# Side-chain swaps in a nanobody against primo-2

The target is low molecular weight phosphotyrosine protein phosphatase 2 (primo-2) from Drosophila melanogaster.

Target sequence: MGKRSQKSSVLMVCVGNLCRSPIAEAVMRDLVARAGLQGEWHVESAGIEDWHSGHQPDERALNVLARHNIEYNGKARVLAPEDFLEFDYIFAMDLSNLAALRRMAPKGTTAKLLILGNFGLKPDERIIEDPYYDIGEASFEEIYRQCSIACRNFLKQARLKQIM

Starting nanobody, numbered sequentially along the chain: EVQLVESGGGLVQPGGSLTLSCAASGSTVRIYALAWYRQAPGKKRELVAGIMYGGRTKYMDSVKGRFTISRDNAKNSVYLQMNSLRAEDTAVYYCAAHHFSEHLGHTDYWGQGTLVTVSS

The predicted pose of the binder on its target:
């Protein structure tokens, strides 16, 4: 059974594509790889705003990923109208991200626009907060923890065909 | 290199108002995010308010409705209008510039601080 199948696709979105969505992308990609599913899943991230296109993520995000043995070589990019037609799932980190996605979605959007934290996180942890103004790396480590739980839960539900 | 100079601190009675100013010098480029932090004795430095160059703001909960952050792109300056001041607002207030550079990545610049004392 070596037949190539069409991949399920996930786009992780935050405002700048520097802090939260790169962590979420990296964690999901690592999870997919560890499960032997890289032939079945495609993962990217993007930002709502284009100010940082071409830039590497926030150093604190890269440091947290490195501490968890995850390399990340992606660069920031801005969300495009095509993404709403090309991706199966587009994940917002917080409610303002979700509102922006809904406003930007063109007619004919086929992607499911979801809050990442709704997968497996307790109610008071479901918002993955913007860490940009925080001092140090503690909030980035917390984001890693939240993303790890959410991505693992999402992947499990998706493989059991329980996502509506 | 960005240098930040705060001004406008001082002694004010509860219920009073102050405006803090911070001028960023040493560069004409647009700074991505400007913010005010504060540190009371024995406490950690905490965000008070931030403003992105696109205008989006963030406030700590305890100052919402009382404080307003703004920026003047022509002067490369950021302001914090503080109204309805309370004793709990007493702290050293720091201006910060958060910037990204292709060569240095995320780089923070901090001012020296300006003391705000709210006391009767």

All structures and outcomes here are computed predictions about the interface, not measurements.

## Y to L at position 53

In the binder's CDR2, Y53 rests against target W51. With leucine, the modelled interface is essentially unchanged, and the starting design stays.

L53 makes no lasting contact, but binder M52 and R56 now reach W51, which may compensate for the missing ring.

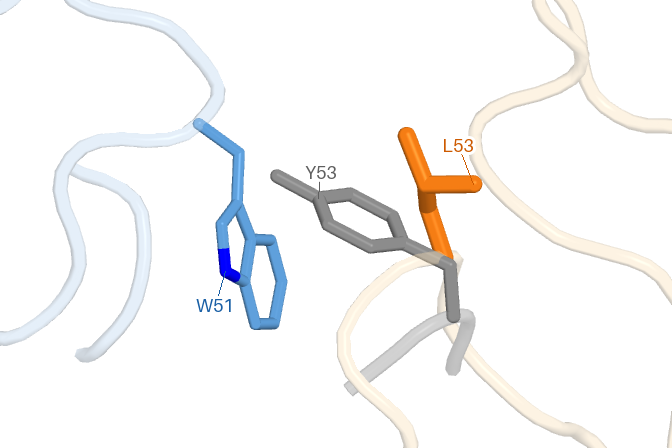
Y to L at position 53 near target W51, with the old side chain gray, the new one orange and target residues blue. Each close-up shows one of several predicted models, with close polar atoms joined by dashes; a bond that most other predictions lack is treated as absent in the text.

## M to T at position 52, F to N at position 100

Binder M52 in CDR2 lies against target Y132 and Y133, while F100 in CDR3 meets target L18 and H52. The modelled interface improves, making this mutant the best design so far.

T52 only grazes Y133, N100 keeps the L18 contact, and binder Y32 gains packing against target E49. Smaller, polar side chains may suit this partly polar surface, though neither swap can be credited alone.

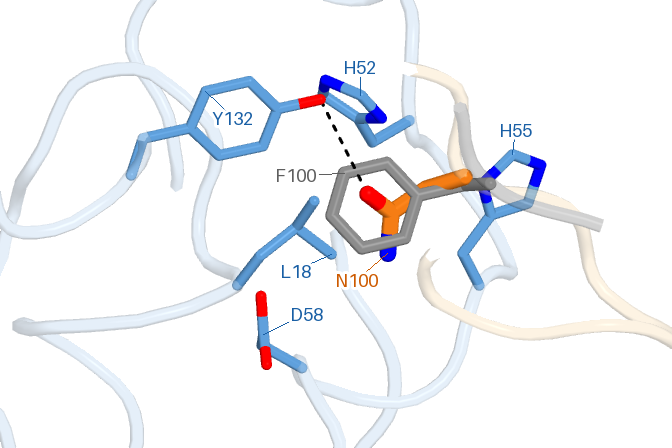
F to N at position 100, with target L18, H52, H55, D58 and Y132.

## A to L at position 33, H to R at position 106

Binder A33 in CDR1 touches target Y133, and H106 in CDR3 contacts target D58 and Y132. The modelled interface deteriorates sharply, and both swaps are dropped.

The mutant has no reliable predicted placement, so its contacts cannot be read. Leucine might crowd Y133, but the two effects are not separated.

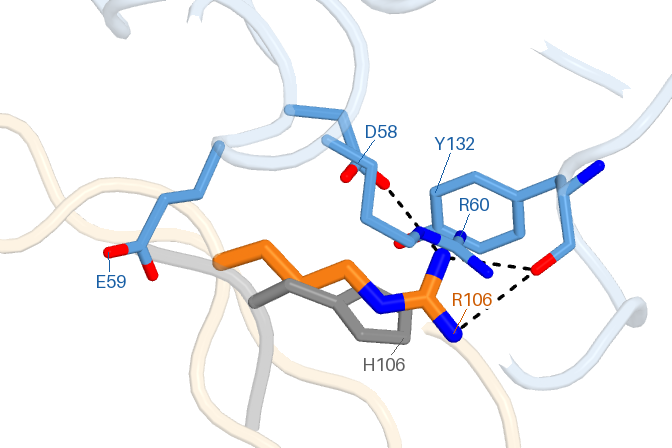
H to R at position 106, with target D58, E59, R60 and Y132.

## A to T at position 33, T to M at position 52

Binder A33 sits against target Y133, which T52 only brushes. This pair makes the modelled interface deteriorate greatly and is discarded.

The binding geometry becomes uncertain. Threonine's branch may not fit where alanine's methyl group does, although restoring methionine could also contribute.

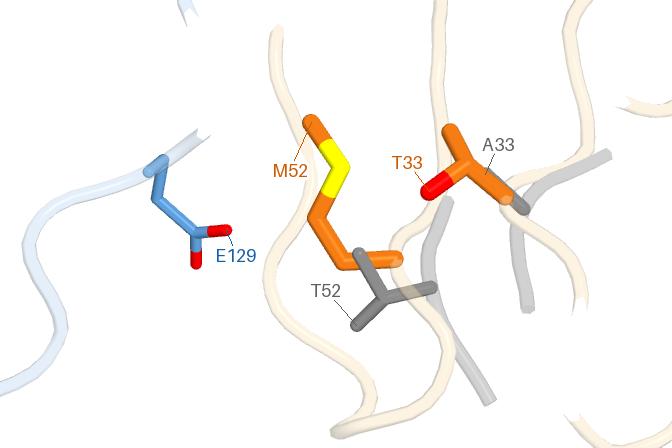
A to T at position 33 and T to M at position 52 near target E129, with the old binder laid onto the new pose.

## A to V at position 33, T to M at position 52

The same two binder neighbors of target Y133 change, now with nonpolar valine at 33. Again the modelled interface deteriorates severely, so A33 and T52 remain.

No dependable pose emerges. Valine resembles threonine without the hydroxyl, suggesting that added polarity alone is not the problem.

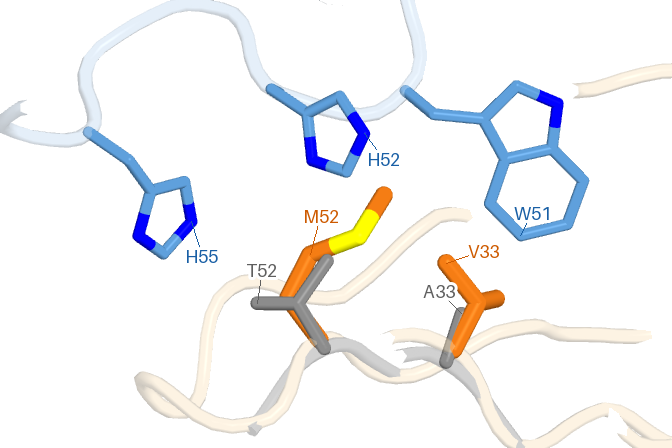
A to V at position 33 and T to M at position 52 near target W51, H52 and H55, with the old binder overlaid on the new pose.

## A to S at position 33, T to M at position 52

Serine adds just a hydroxyl to binder A33 beside target Y133, and methionine again replaces the lightly touching T52. The modelled interface deteriorates steeply, and neither swap is kept.

Placement is again unreliable. Position 33 may tolerate little beyond alanine, but the threonine, valine and serine mutants all share M52, which could instead explain their losses.

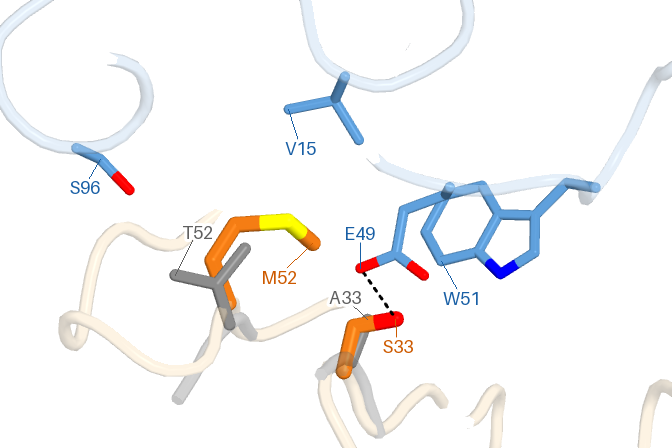
A to S at position 33 and T to M at position 52 near target V15, E49, W51 and S96, with the old binder overlaid on the new pose.

## T to M at position 52, N to G at position 100

Binder T52 skims target Y133, and N100 leans on target L18. Here the modelled interface deteriorates drastically, leaving the best design so far in place.

The prediction settles on no trustworthy arrangement. This mutant differs from the start only by glycine in place of F100, so a side chain there may help, perhaps by steadying CDR3.

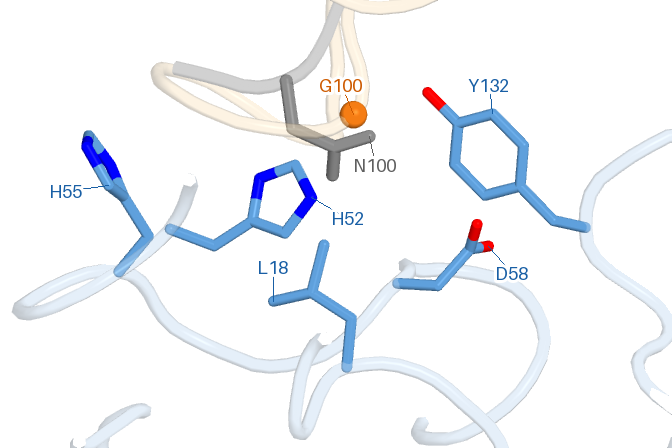
N to G at position 100, with target L18, H52, H55, D58 and Y132.

## L to S at position 104, H to R at position 106

In CDR3, L104 has no persistent target contact, while H106 lies against target D58 and Y132. With both swaps the modelled interface improves, and this becomes the best design so far.

S104 brushes target Q56. R106 forms a salt bridge with D58, packs against Y132 and hydrogen-bonds to its backbone, despite the nearby positive charge of target R60. Binder I51 also regains a backbone hydrogen bond to target Y133. Arginine's reach and charge plausibly help, but so may serine in place of a hydrophobic residue with no target partner.

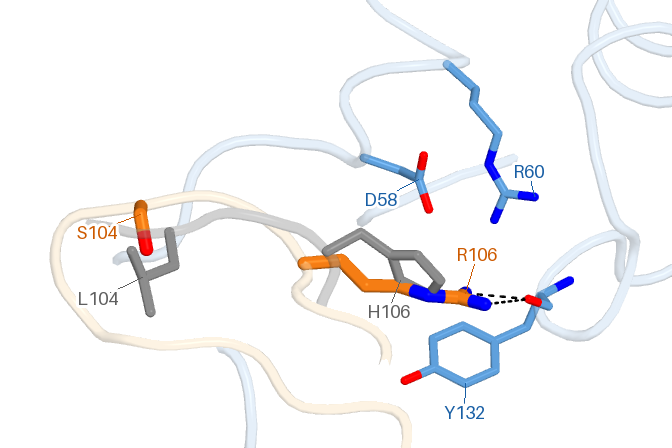
L to S at position 104 and H to R at position 106, with target D58, R60 and Y132.

## K to Q at position 58, S to L at position 104

Binder K58 in CDR2 hydrogen-bonds to the backbone of target D130 and lies along target Y133; S104 lightly meets target Q56. The modelled interface deteriorates heavily, and the mutant is set aside.

The binder cannot be placed with confidence. Shorter, neutral glutamine may miss lysine's bond, or L104 may sit poorly in a loop carrying R106.

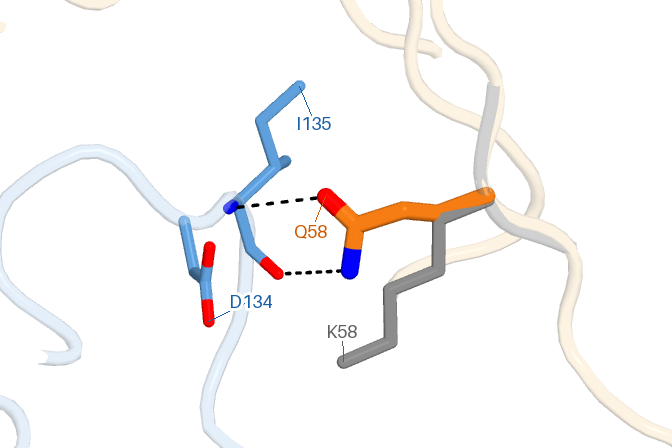
K to Q at position 58 near target D134 and I135, with the old binder overlaid on the new pose.

## L to M at position 34

Binder L34 in CDR1 has only marginal contact with target Y133. Methionine makes the modelled interface deteriorate, so leucine stays.

M34 is just as marginal. Binder N100 gains a backbone hydrogen bond to target W51, but binder R30, A33 and W110 lose packing against target W51, Y132 and I135, respectively. The effect is probably indirect, through the positioning of other residues.

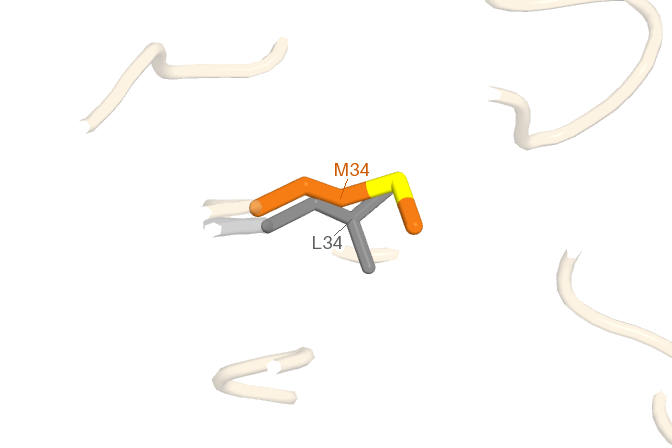
L to M at position 34, with no target residue close enough to draw.

## H to T at position 99

Binder H99 in CDR3 scarcely reaches target Y132. The modelled interface improves, and T99 joins the best design so far.

Threonine itself only grazes target W51 and Y132. However, binder H98 gains a backbone hydrogen bond to Y132, and N100 hydrogen-bonds to target W51 and H52, while some packing is lost. The smaller, branched residue likely helps its neighbors align for these bonds.

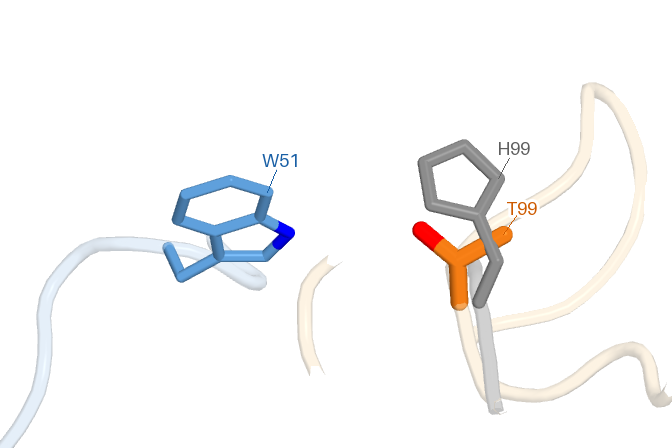
H to T at position 99, with target W51.

## R to L at position 30, G to W at position 105

Binder R30 in CDR1 rests on target W51, and G105 in CDR3 makes a backbone-to-backbone hydrogen bond with target Q56. In this mutant the modelled interface deteriorates, and neither swap carries forward.

L30 still meets W51, and W105 spreads over target P57 through R60 and Y132. Yet the Q56 bond disappears, along with binder H98's bond to Y132 and R106's packing against target D58. The bulky ring may disturb CDR3, though its effect is not isolated.

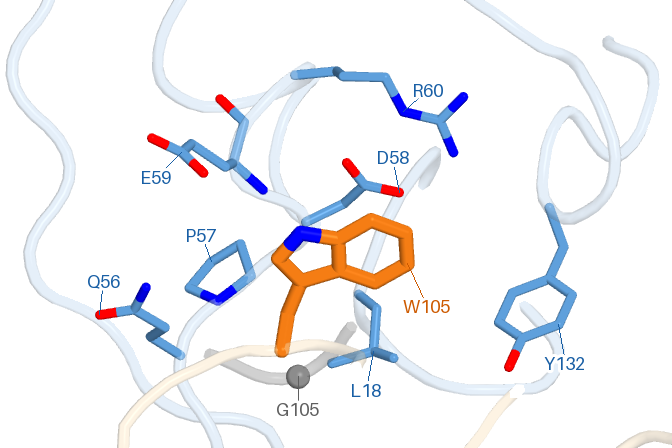
G to W at position 105, with target L18, Q56 through R60 and Y132.

## T to I at position 52

Binder T52 makes glancing contact with target Y133. The modelled interface holds about level, so threonine is retained.

I52 just brushes target E49 and Y133. Binder S104 gains a backbone hydrogen bond to target H55, while K58 loses its bond to target D130 and Y32 its packing against E49. These changes may roughly cancel.

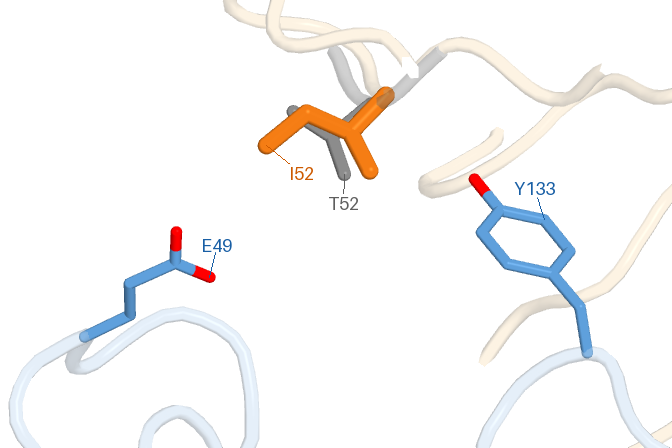
T to I at position 52, with target E49 and Y133.

## I to G at position 31

Binder I31 in CDR1 hardly touches target W51. With glycine the modelled interface deteriorates sharply, and isoleucine stays.

The pose shifts, leaving G31 skimming target W51 and H52. Binder T52 takes over Y32's hydrogen bond and packing with target E49, and binder R30 leaves W51. Isoleucine probably supports the shape of CDR1 in a way flexible glycine cannot.

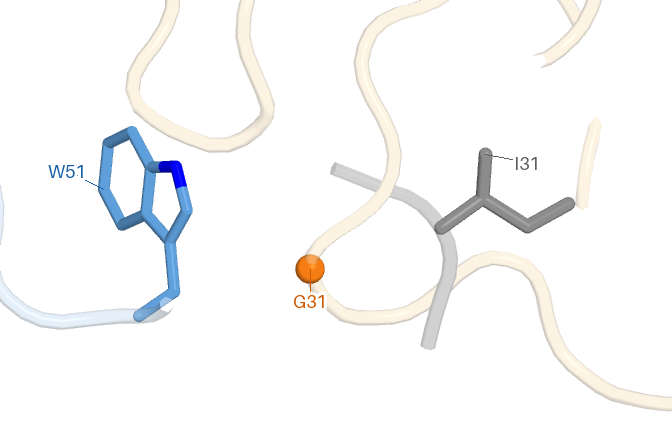
I to G at position 31 near target W51, with the old binder overlaid on the new pose.

## The final design and what the predictions favor

The best design overall carries M to T at position 52, H to T at 99, F to N at 100, L to S at 104 and H to R at 106. Its modelled interface improves greatly over the start and is confidently predicted.

Final sequence: EVQLVESGGGLVQPGGSLTLSCAASGSTVRIYALAWYRQAPGKKRELVAGITYGGRTKYMDSVKGRFTISRDNAKNSVYLQMNSLRAEDTAVYYCAAHTNSEHSGRTDYWGQGTLVTVSS

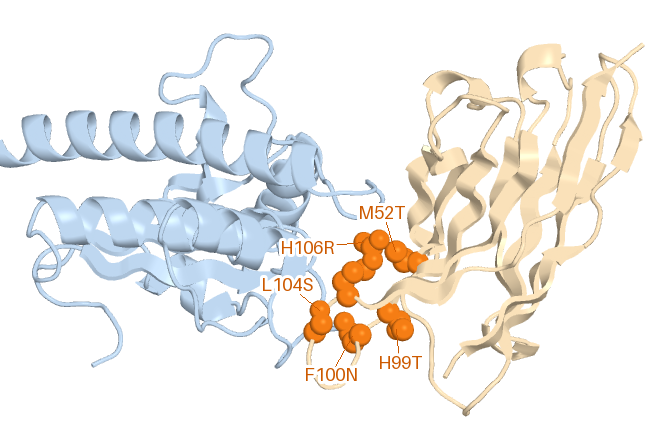
The final complex, with the target pale blue, the binder pale orange and side chains that differ from the start as orange spheres.

The predictions favor a binder that surrounds target Y132 and Y133. Small A33 and A35, hydrophobic L47 and the rings of Y32 and H98 provide packing, with hydrogen bonds from Y37 and the backbones of I51 and H98. Long, positive side chains suit the acidic residues: binder R56 pairs with target E49, R106 lies against target D58, and K58 reaches the backbone of target D130.

Around target W51 and H52, they favor packing from binder R30, Y32 and Y53, plus hydrogen bonds from polar N100 with compact T99 beside it. Binder position 52 accepts threonine or isoleucine, and 53 tolerates leucine in the starting design.

The predictions disfavor glycine at binder position 31 and methionine at 34, although both positions make little direct contact. Paired swaps also suggest, less conclusively, avoiding larger residues at 33, methionine at 52, glutamine at 58, glycine at 100, leucine at 104 alongside R106, and bulk at 105, where glycine's backbone bonds to target Q56.